The target is a transporter from an unclassified Burkholderia.

Target sequence, possibly a single domain: MLSCAWIATPRYASAEEGTRAKLASQASAVGGQIRDATLACRVRAALVAERGLASGDIDVQVRDRVVELTGNVPDERQRASAIRVAHDVSGVSGVRDKLQIRRK

Starting binder sequence: SPKLLKRILRFLEKVNKKIEKMPKDSKKKRKIIKLLDKLGDLAEKVEENGMSEEIEEEMEDIIKKMQKLID

Folding the sequences together gives this model.
């Protein structure tokens, strides 16, 4: 039951420490969200630049440096290209492939 | 600040949409990509060390440069 006492015991020092921890967590979340948004833009730019890749129906989202690809590509070669291109962007730690193949 | 975060994220969504429509060989796109790299580096510093006035000013300068390129 020590865990209950830890949660329920705010002190002057605890309140100040809790405020600093919350501010640090918020700053870390702010930085991470901006970083992921810049990665999404950079991935988009790389997909658009890739020859032989119809990127117009590909959606890009990034969370915690992991790229999620959703939407449609015309064939398996282009699916593989999209995954490779996204993975090759500096700062990307992984790619989650949720692309569907739809011939046009 | 929460307002700054929302403003930056909304702006980057605009940048993302503009990149979709830019020519593959665009000089503007290459400049935007370099600015995005710098912004990402600053964001990593915020992750590690927290936000500062100096970093906020640098981010705002980068955003202004990108805004001119997408206008």
């Amino acid at each position: 039951m020590l865990s209950c006492a830890w949660i329920a015991t705010p002190r002057y020092a605890s309140a100040e420490e809790g405020t600093r921890a919350k501010l640090a967590s918020q700053a870390s979340a702010v930085g991470g969200q901006i970083r992921d948004a810049t990665l999404a833009c950079r991935v988009r730019a790389a997909l658009v630049a890739e020859r032989g890749l119809a990127s117009g129906d590909i959606d890009v989202q990034v969370r915690d440096r992991v790229v999620e690809l959703t939407g449609n590509v015309p064939d398996e070669r282009q699916r593989a290209s999209a995954i490779r291109v996204a993975h090759d962007v500096s700062g990307v730690s992984g790619v989650r492939d949720k692309l569907q193949i739809r011939r046009k | 600040s929460p307002k700054l975060l929302k403003r930056i994220l909304r702006f980057l969504e605009k940048v993302n949409k503009k990149i979709e429509k830019m020519p593959k060989d665009s000089k503007k796109k290459r400049k935007i990509i370099k600015l995005l790299d710098k912004l990402g580096d600053l964001a990593e510093k915020v992750e590690e060390n927290g936000m500062s006035e100096e970093i906020e000013e640098e981010m705002e300068d980068i955003i202004k440069k990108m805004q001119k390129l997408i206008d």

All structures and binding outcomes here are computed predictions, not measurements.

Q: What happens when the binder's alanine 43 is changed to valine and glutamate 44 to lysine?

A: This step is predicted to weaken binding greatly, and the starting design remains the reference. Originally, Ala43 sits against the target's Gly31, Ile34 and Arg35, while Glu44 forms a salt bridge with its Arg65. The mutant cannot be placed reliably on the target. Valine may crowd a tight spot, or lysine may repel the arginines.

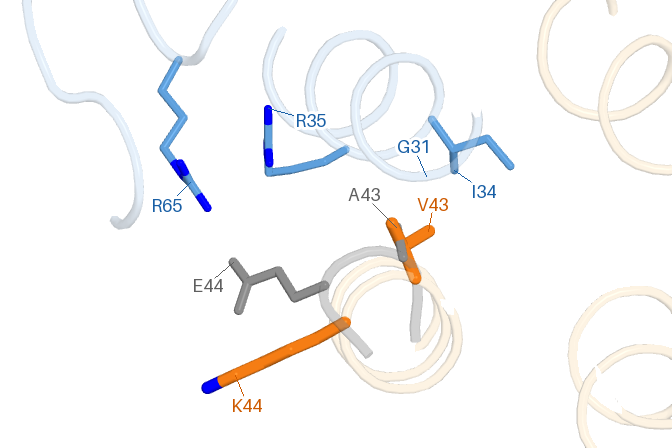
Alanine 43 to valine and glutamate 44 to lysine near the target's Gly31, Ile34, Arg35 and Arg65, with old side chains gray, new ones orange and target residues blue. In every panel, a dashed line is a polar contact in that particular model; a bond that most other predictions lack is treated as absent in the text.

Q: What about glutamate 47 to isoleucine?

A: The mutant is expected to be a stronger binder and becomes the reference. Glu47 makes salt bridges with the target's Arg35 and Arg65. Ile47 gives these up but lies against Gly31, Gly32 and Arg35, while the binder's Asn16 gains a hydrogen bond to the backbone of target Ala40. Glycines leave a helix surface exposed, and isoleucine may cover it well in this design.

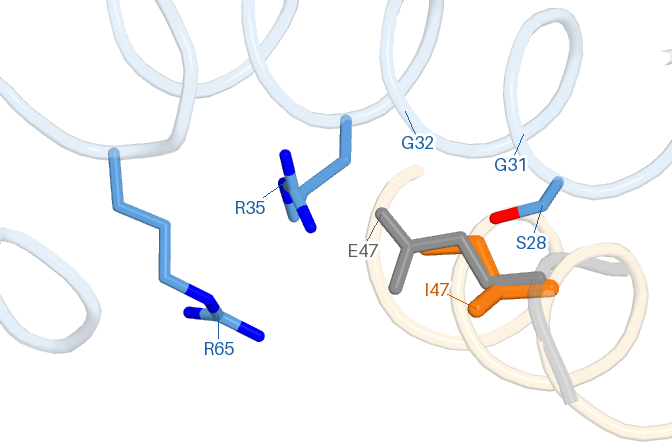
Glutamate 47 to isoleucine, with the target's Gly31, Gly32, Arg35 and Arg65.

Q: How does glutamate 44 to alanine fare?

A: It is a predicted loss and is dropped. The salt bridge to the target's Arg65 disappears, and Ala44 makes no lasting contact in its place. An acidic side chain appears useful beside these arginines.

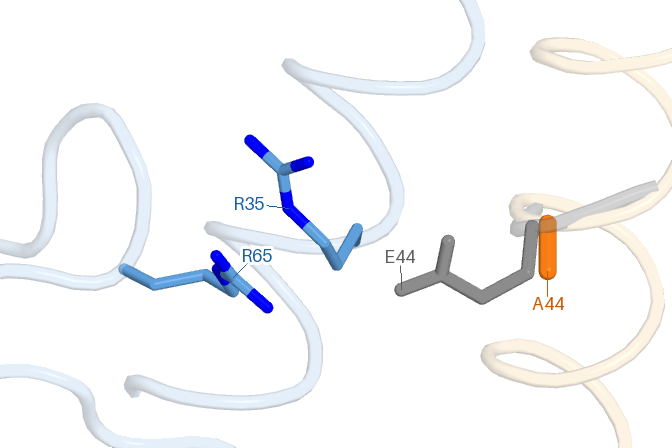
Glutamate 44 to alanine, with the target's Arg35 and Arg65.

Q: What comes of leucine 36 to asparagine?

A: Predicted binding is about the same, so the reference stays. Leu36, in the binder's second helix, touches the target's Thr38, Cys41 and Arg42. Asn36 lets go of Arg42 but hydrogen-bonds to the Thr38 backbone, while the binder's Leu12 and Val15 lose Cys41. The polar gain may offset the lost packing.

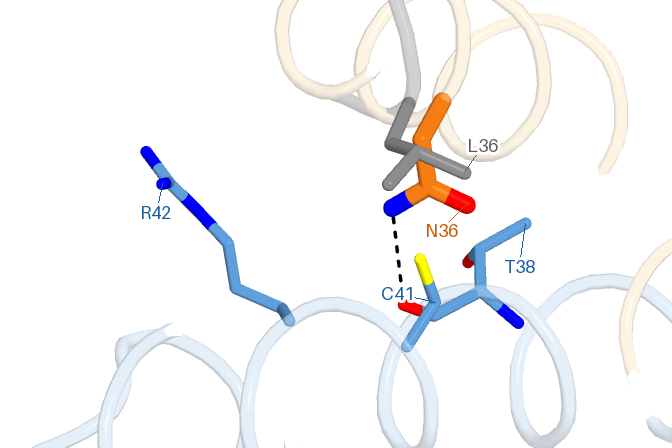
Leucine 36 to asparagine, with the target's Thr38, Cys41 and Arg42.

Q: And asparagine 16 to leucine?

A: This mutation is predicted to weaken binding and is not kept. From the binder's first helix, Leu16 reaches the target's Cys41 and Arg44, but it cannot make the hydrogen bond that Asn16 offers the Ala40 backbone. Nonpolar contact seems a poor substitute here.

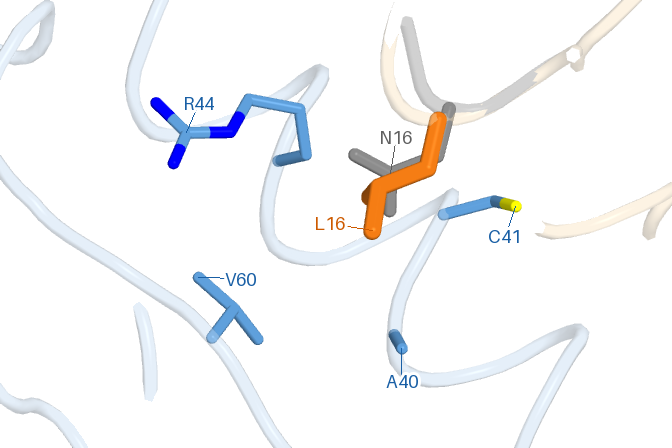
Asparagine 16 to leucine, with the target's Ala40, Cys41 and Arg44.

Q: What if glutamate 20 to glutamine is combined with leucine 36 to asparagine?

A: The pair is predicted to bind more tightly, and both mutations join Ile47 in the reference. Glu20 only grazes the target, whereas Gln20 hydrogen-bonds to its Arg44 and to Ser55 in a loop. Asn36 again bonds to the target's Thr38 backbone. Since Asn36 alone made little difference, the gain probably comes from Gln20, whose amide can both donate and accept hydrogen bonds, or from the combination.

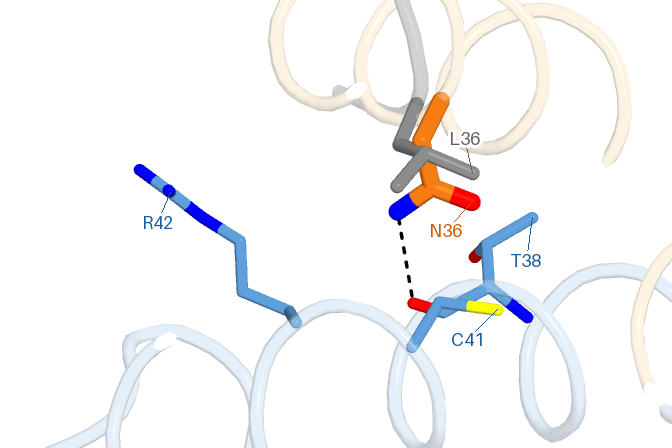
Leucine 36 to asparagine, with the target's Thr38, Cys41 and Arg42.

Q: What follows from leucine 12 to valine with alanine 43 to threonine?

A: The result is a large predicted loss, and both are discarded. The shorter Val12 keeps the target's Ala37 but loses Cys41, and Thr43 adds Gly31 to its neighbors Ile34 and Arg35. The binder's Asn16 switches its bond from target Ala40 to Ala37, suggesting that the first helix shifts. Both branched replacements for Ala43 have accompanied large predicted losses, though neither was tried alone.

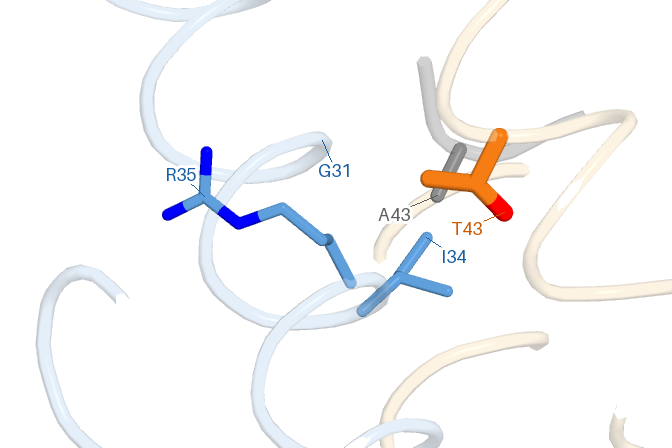
Alanine 43 to threonine, with the target's Gly31, Ile34 and Arg35.

Q: How does leucine 5 to phenylalanine compare?

A: No real change in binding is predicted, and Leu5 stays. Leucine spans the target's Val30, Gln33 and Ile34, while phenylalanine keeps only Val30. The binder's Leu9 picks up Ile34, which may compensate.

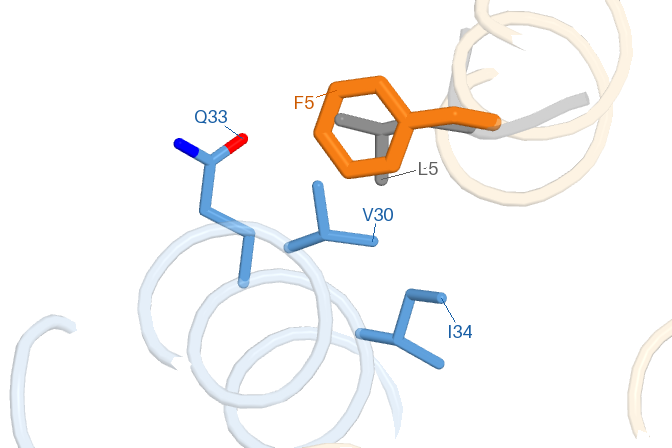
Leucine 5 to phenylalanine, with the target's Val30, Gln33 and Ile34.

Q: What about leucine 9 to methionine plus methionine 59 to phenylalanine?

A: Binding is expected to be similar, so neither is adopted. Met9 adds the target's Ala37 to the existing Gln33 contact, and Phe59, in the third helix, meets target Ile34 as methionine does. Losses elsewhere, including the bond from the binder's Gln20 to target Ser55, may cancel any benefit.

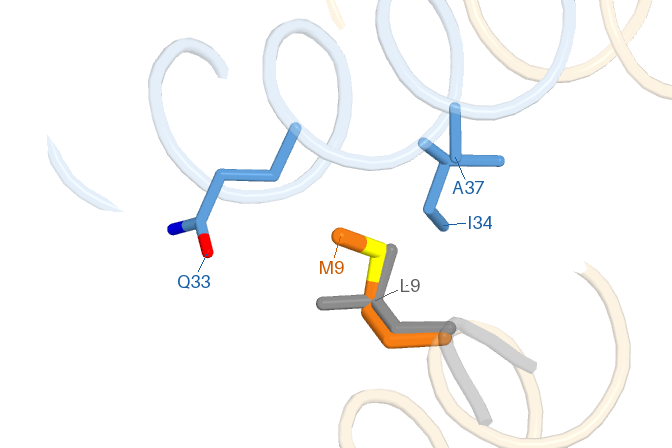
Leucine 9 to methionine, with the target's Gln33, Ile34 and Ala37.

Q: What does isoleucine 47 to glutamate do alongside methionine 59 to phenylalanine?

A: Predicted binding hardly moves, and the reference stands. Glu47 covers the target's Gly31, Gly32 and Arg35 and restores the Arg35 salt bridge, while Phe59 stays on target Ile34. Isoleucine's earlier advantage may depend on the surrounding sequence.

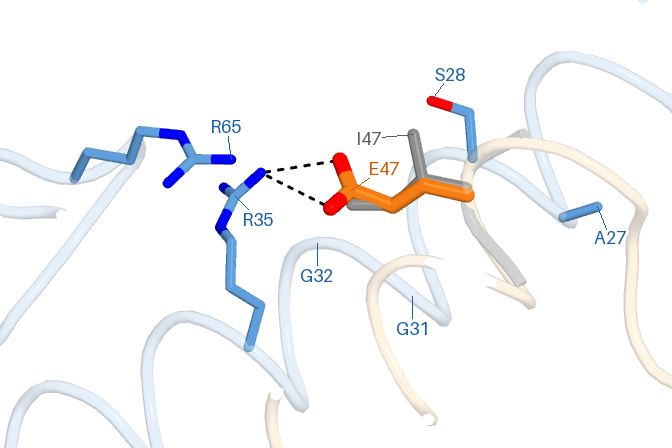
Isoleucine 47 to glutamate, with the target's Gly31, Gly32, Arg35 and Arg65.

Q: What happens with valine 46 to phenylalanine?

A: This design is expected to be a weaker binder and is set aside. Val46 touches only the target's Gly31, whereas the ring also reaches Ala27, Val30 and Ile34. Far away, the binder's Gln20 loses its bond to target Ser55. The bulky ring may disturb how the helices sit, despite its wider contact.

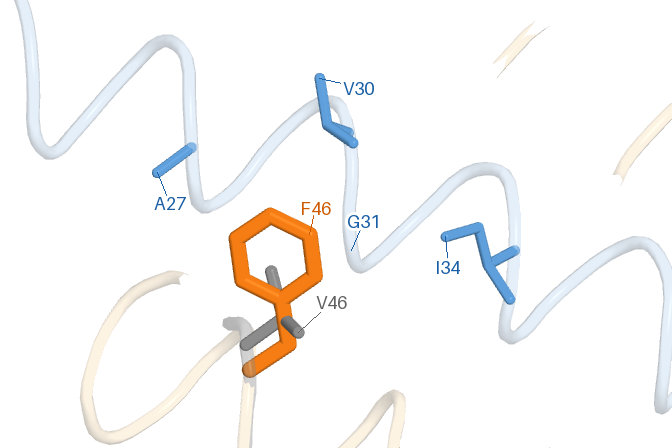
Valine 46 to phenylalanine, with the target's Ala27, Val30, Gly31 and Ile34.

Q: And glutamine 20 to valine?

A: The mutant is predicted to bind more weakly, so Gln20 is retained. Valine still touches the target's Arg44 but cannot hydrogen-bond to it or to Ser55. The binder's first helix also loses contact with target Cys41 and its bond to Ala40, suggesting that glutamine helps anchor it.

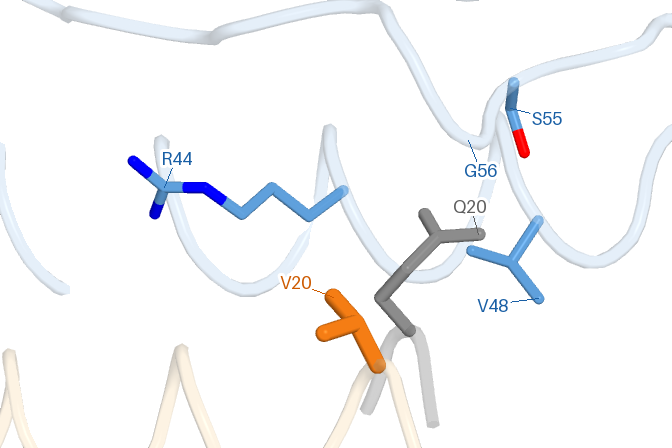
Glutamine 20 to valine, with the target's Arg44, Val48, Ser55 and Gly56.

Q: What comes of leucine 9 to threonine with isoleucine 19 to phenylalanine?

A: Together they are predicted to weaken binding sharply, and neither is kept. Thr9 scarcely reaches the target's Gln33, and Phe19 keeps target Ala45 but loses Arg44. The binder's Asn16 and Gln20 lose their hydrogen bonds to Ala40 and Arg44, respectively. Either mutation could be unsettling the first helix.

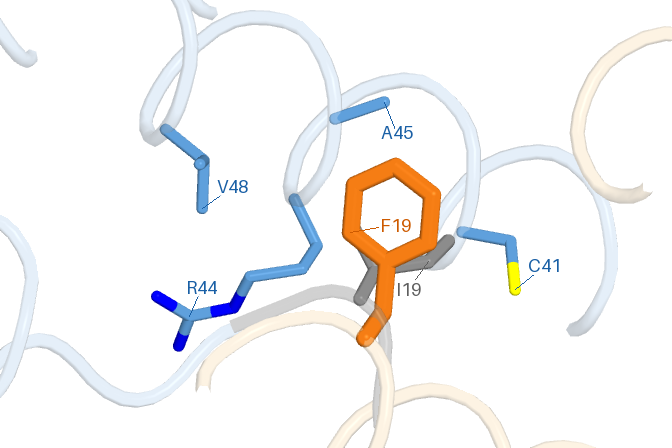
Isoleucine 19 to phenylalanine, with the target's Cys41, Arg44, Ala45 and Val48.

Q: How does valine 15 to isoleucine fare with isoleucine 47 to glutamate?

A: The prediction is essentially unchanged, as is the reference. Ile15 meets the target's Cys41 just as valine does. Glu47 loses target Gly32 but forms a salt bridge with Arg35, plausibly an even trade.

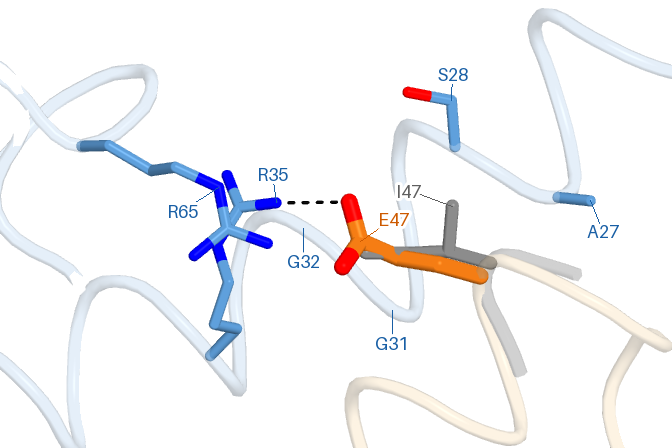
Isoleucine 47 to glutamate, with the target's Gly31, Gly32 and Arg35.

Q: What if isoleucine 47 to glutamate is paired with glutamate 57 to arginine?

A: Neither a gain nor a loss is predicted, and the pair is left out. Glu47 forms salt bridges with the target's Arg35 and Arg65, while binder position 57 stays off the interface. The bond from the binder's Gln20 to target Ser55 is lost, so that bond seems dispensable here.

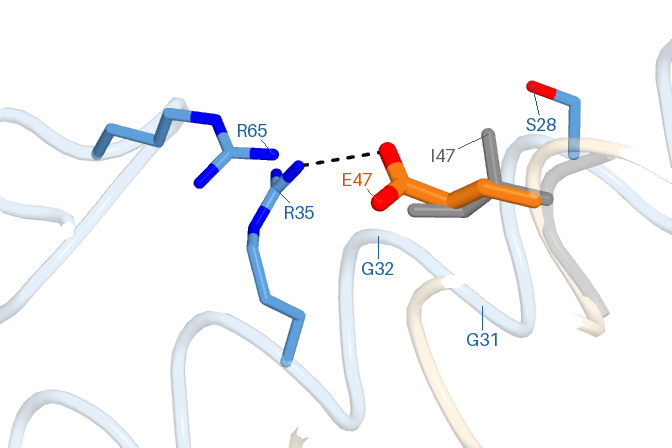
Isoleucine 47 to glutamate, with the target's Gly31, Gly32, Arg35 and Arg65.

Q: What about lysine 64 to aspartate?

A: Predicted binding holds level, and Lys64 stays. Neither side chain at this third-helix position engages the target, which probably explains why reversing the charge matters little.

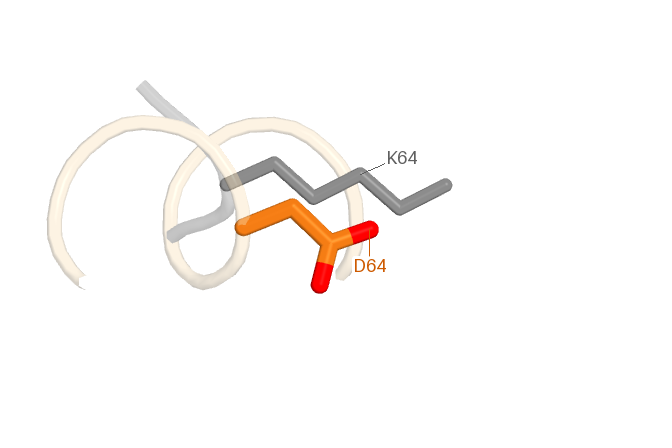
Lysine 64 to aspartate, with no target residue close enough to draw.

Q: And valine 46 to alanine?

A: The mutant is expected to bind about as well, and the reference is unchanged. Ala46 only brushes the target's Gly31, so valine's contact there seems to contribute little. This position appears to tolerate shrinking better than enlargement.

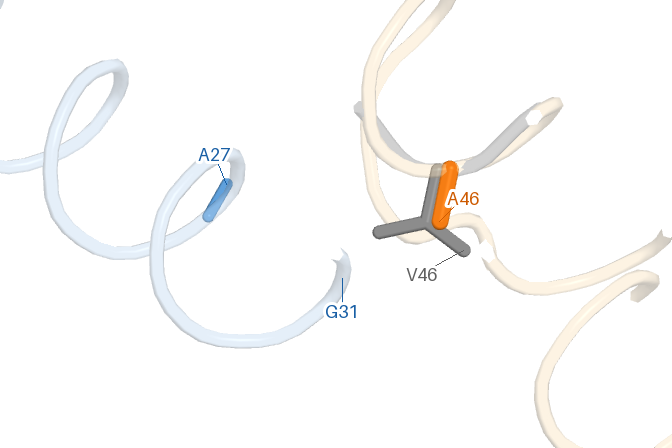
Valine 46 to alanine, with the target's Ala27 and Gly31.

The best design carries glutamate 20 to glutamine, leucine 36 to asparagine and glutamate 47 to isoleucine. It is predicted to bind far more tightly than the starting design, with a confidently modelled interface.

Final sequence: SPKLLKRILRFLEKVNKKIQKMPKDSKKKRKIIKLNDKLGDLAEKVIENGMSEEIEEEMEDIIKKMQKLID

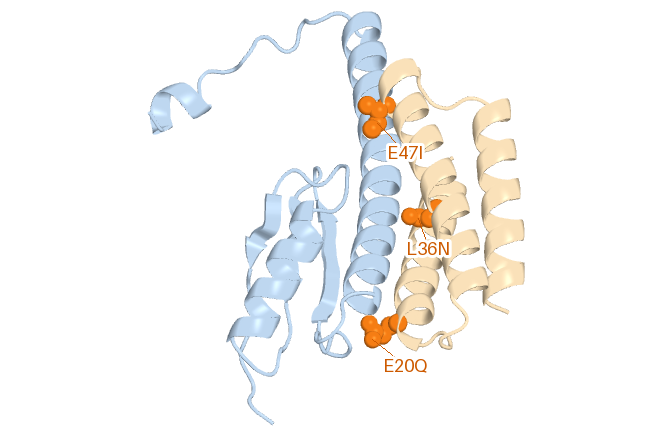
The final complex, with the target pale blue, the binder pale orange and the mutated side chains as orange spheres.

The predictions favor a binder that lines the target's helix from Val30 to Ala45 with moderately sized nonpolar side chains, as the binder's Leu5, Ile8, Leu9, Leu12, Val15, Ile19, Ile33, Leu39 and Met59 do. They favor amides at binder positions 16 and 20, bonding to the target's Ala40 backbone and Arg44. Acidic residues face the target's arginines: the binder's Glu44 pairs with Arg35 and Arg65, and its Asp37, never varied, with Arg42. Position 36 accepts leucine or asparagine. Position 47 favors isoleucine in the starting design, though glutamate does about as well in later combinations.

The predictions argue against nonpolar replacements at binder positions 16 and 20, removing the acid at 44, and a bulky ring at 46. On evidence from paired mutations only, they also discourage enlarging Ala43 or Ile19 and shortening Leu9 or Leu12.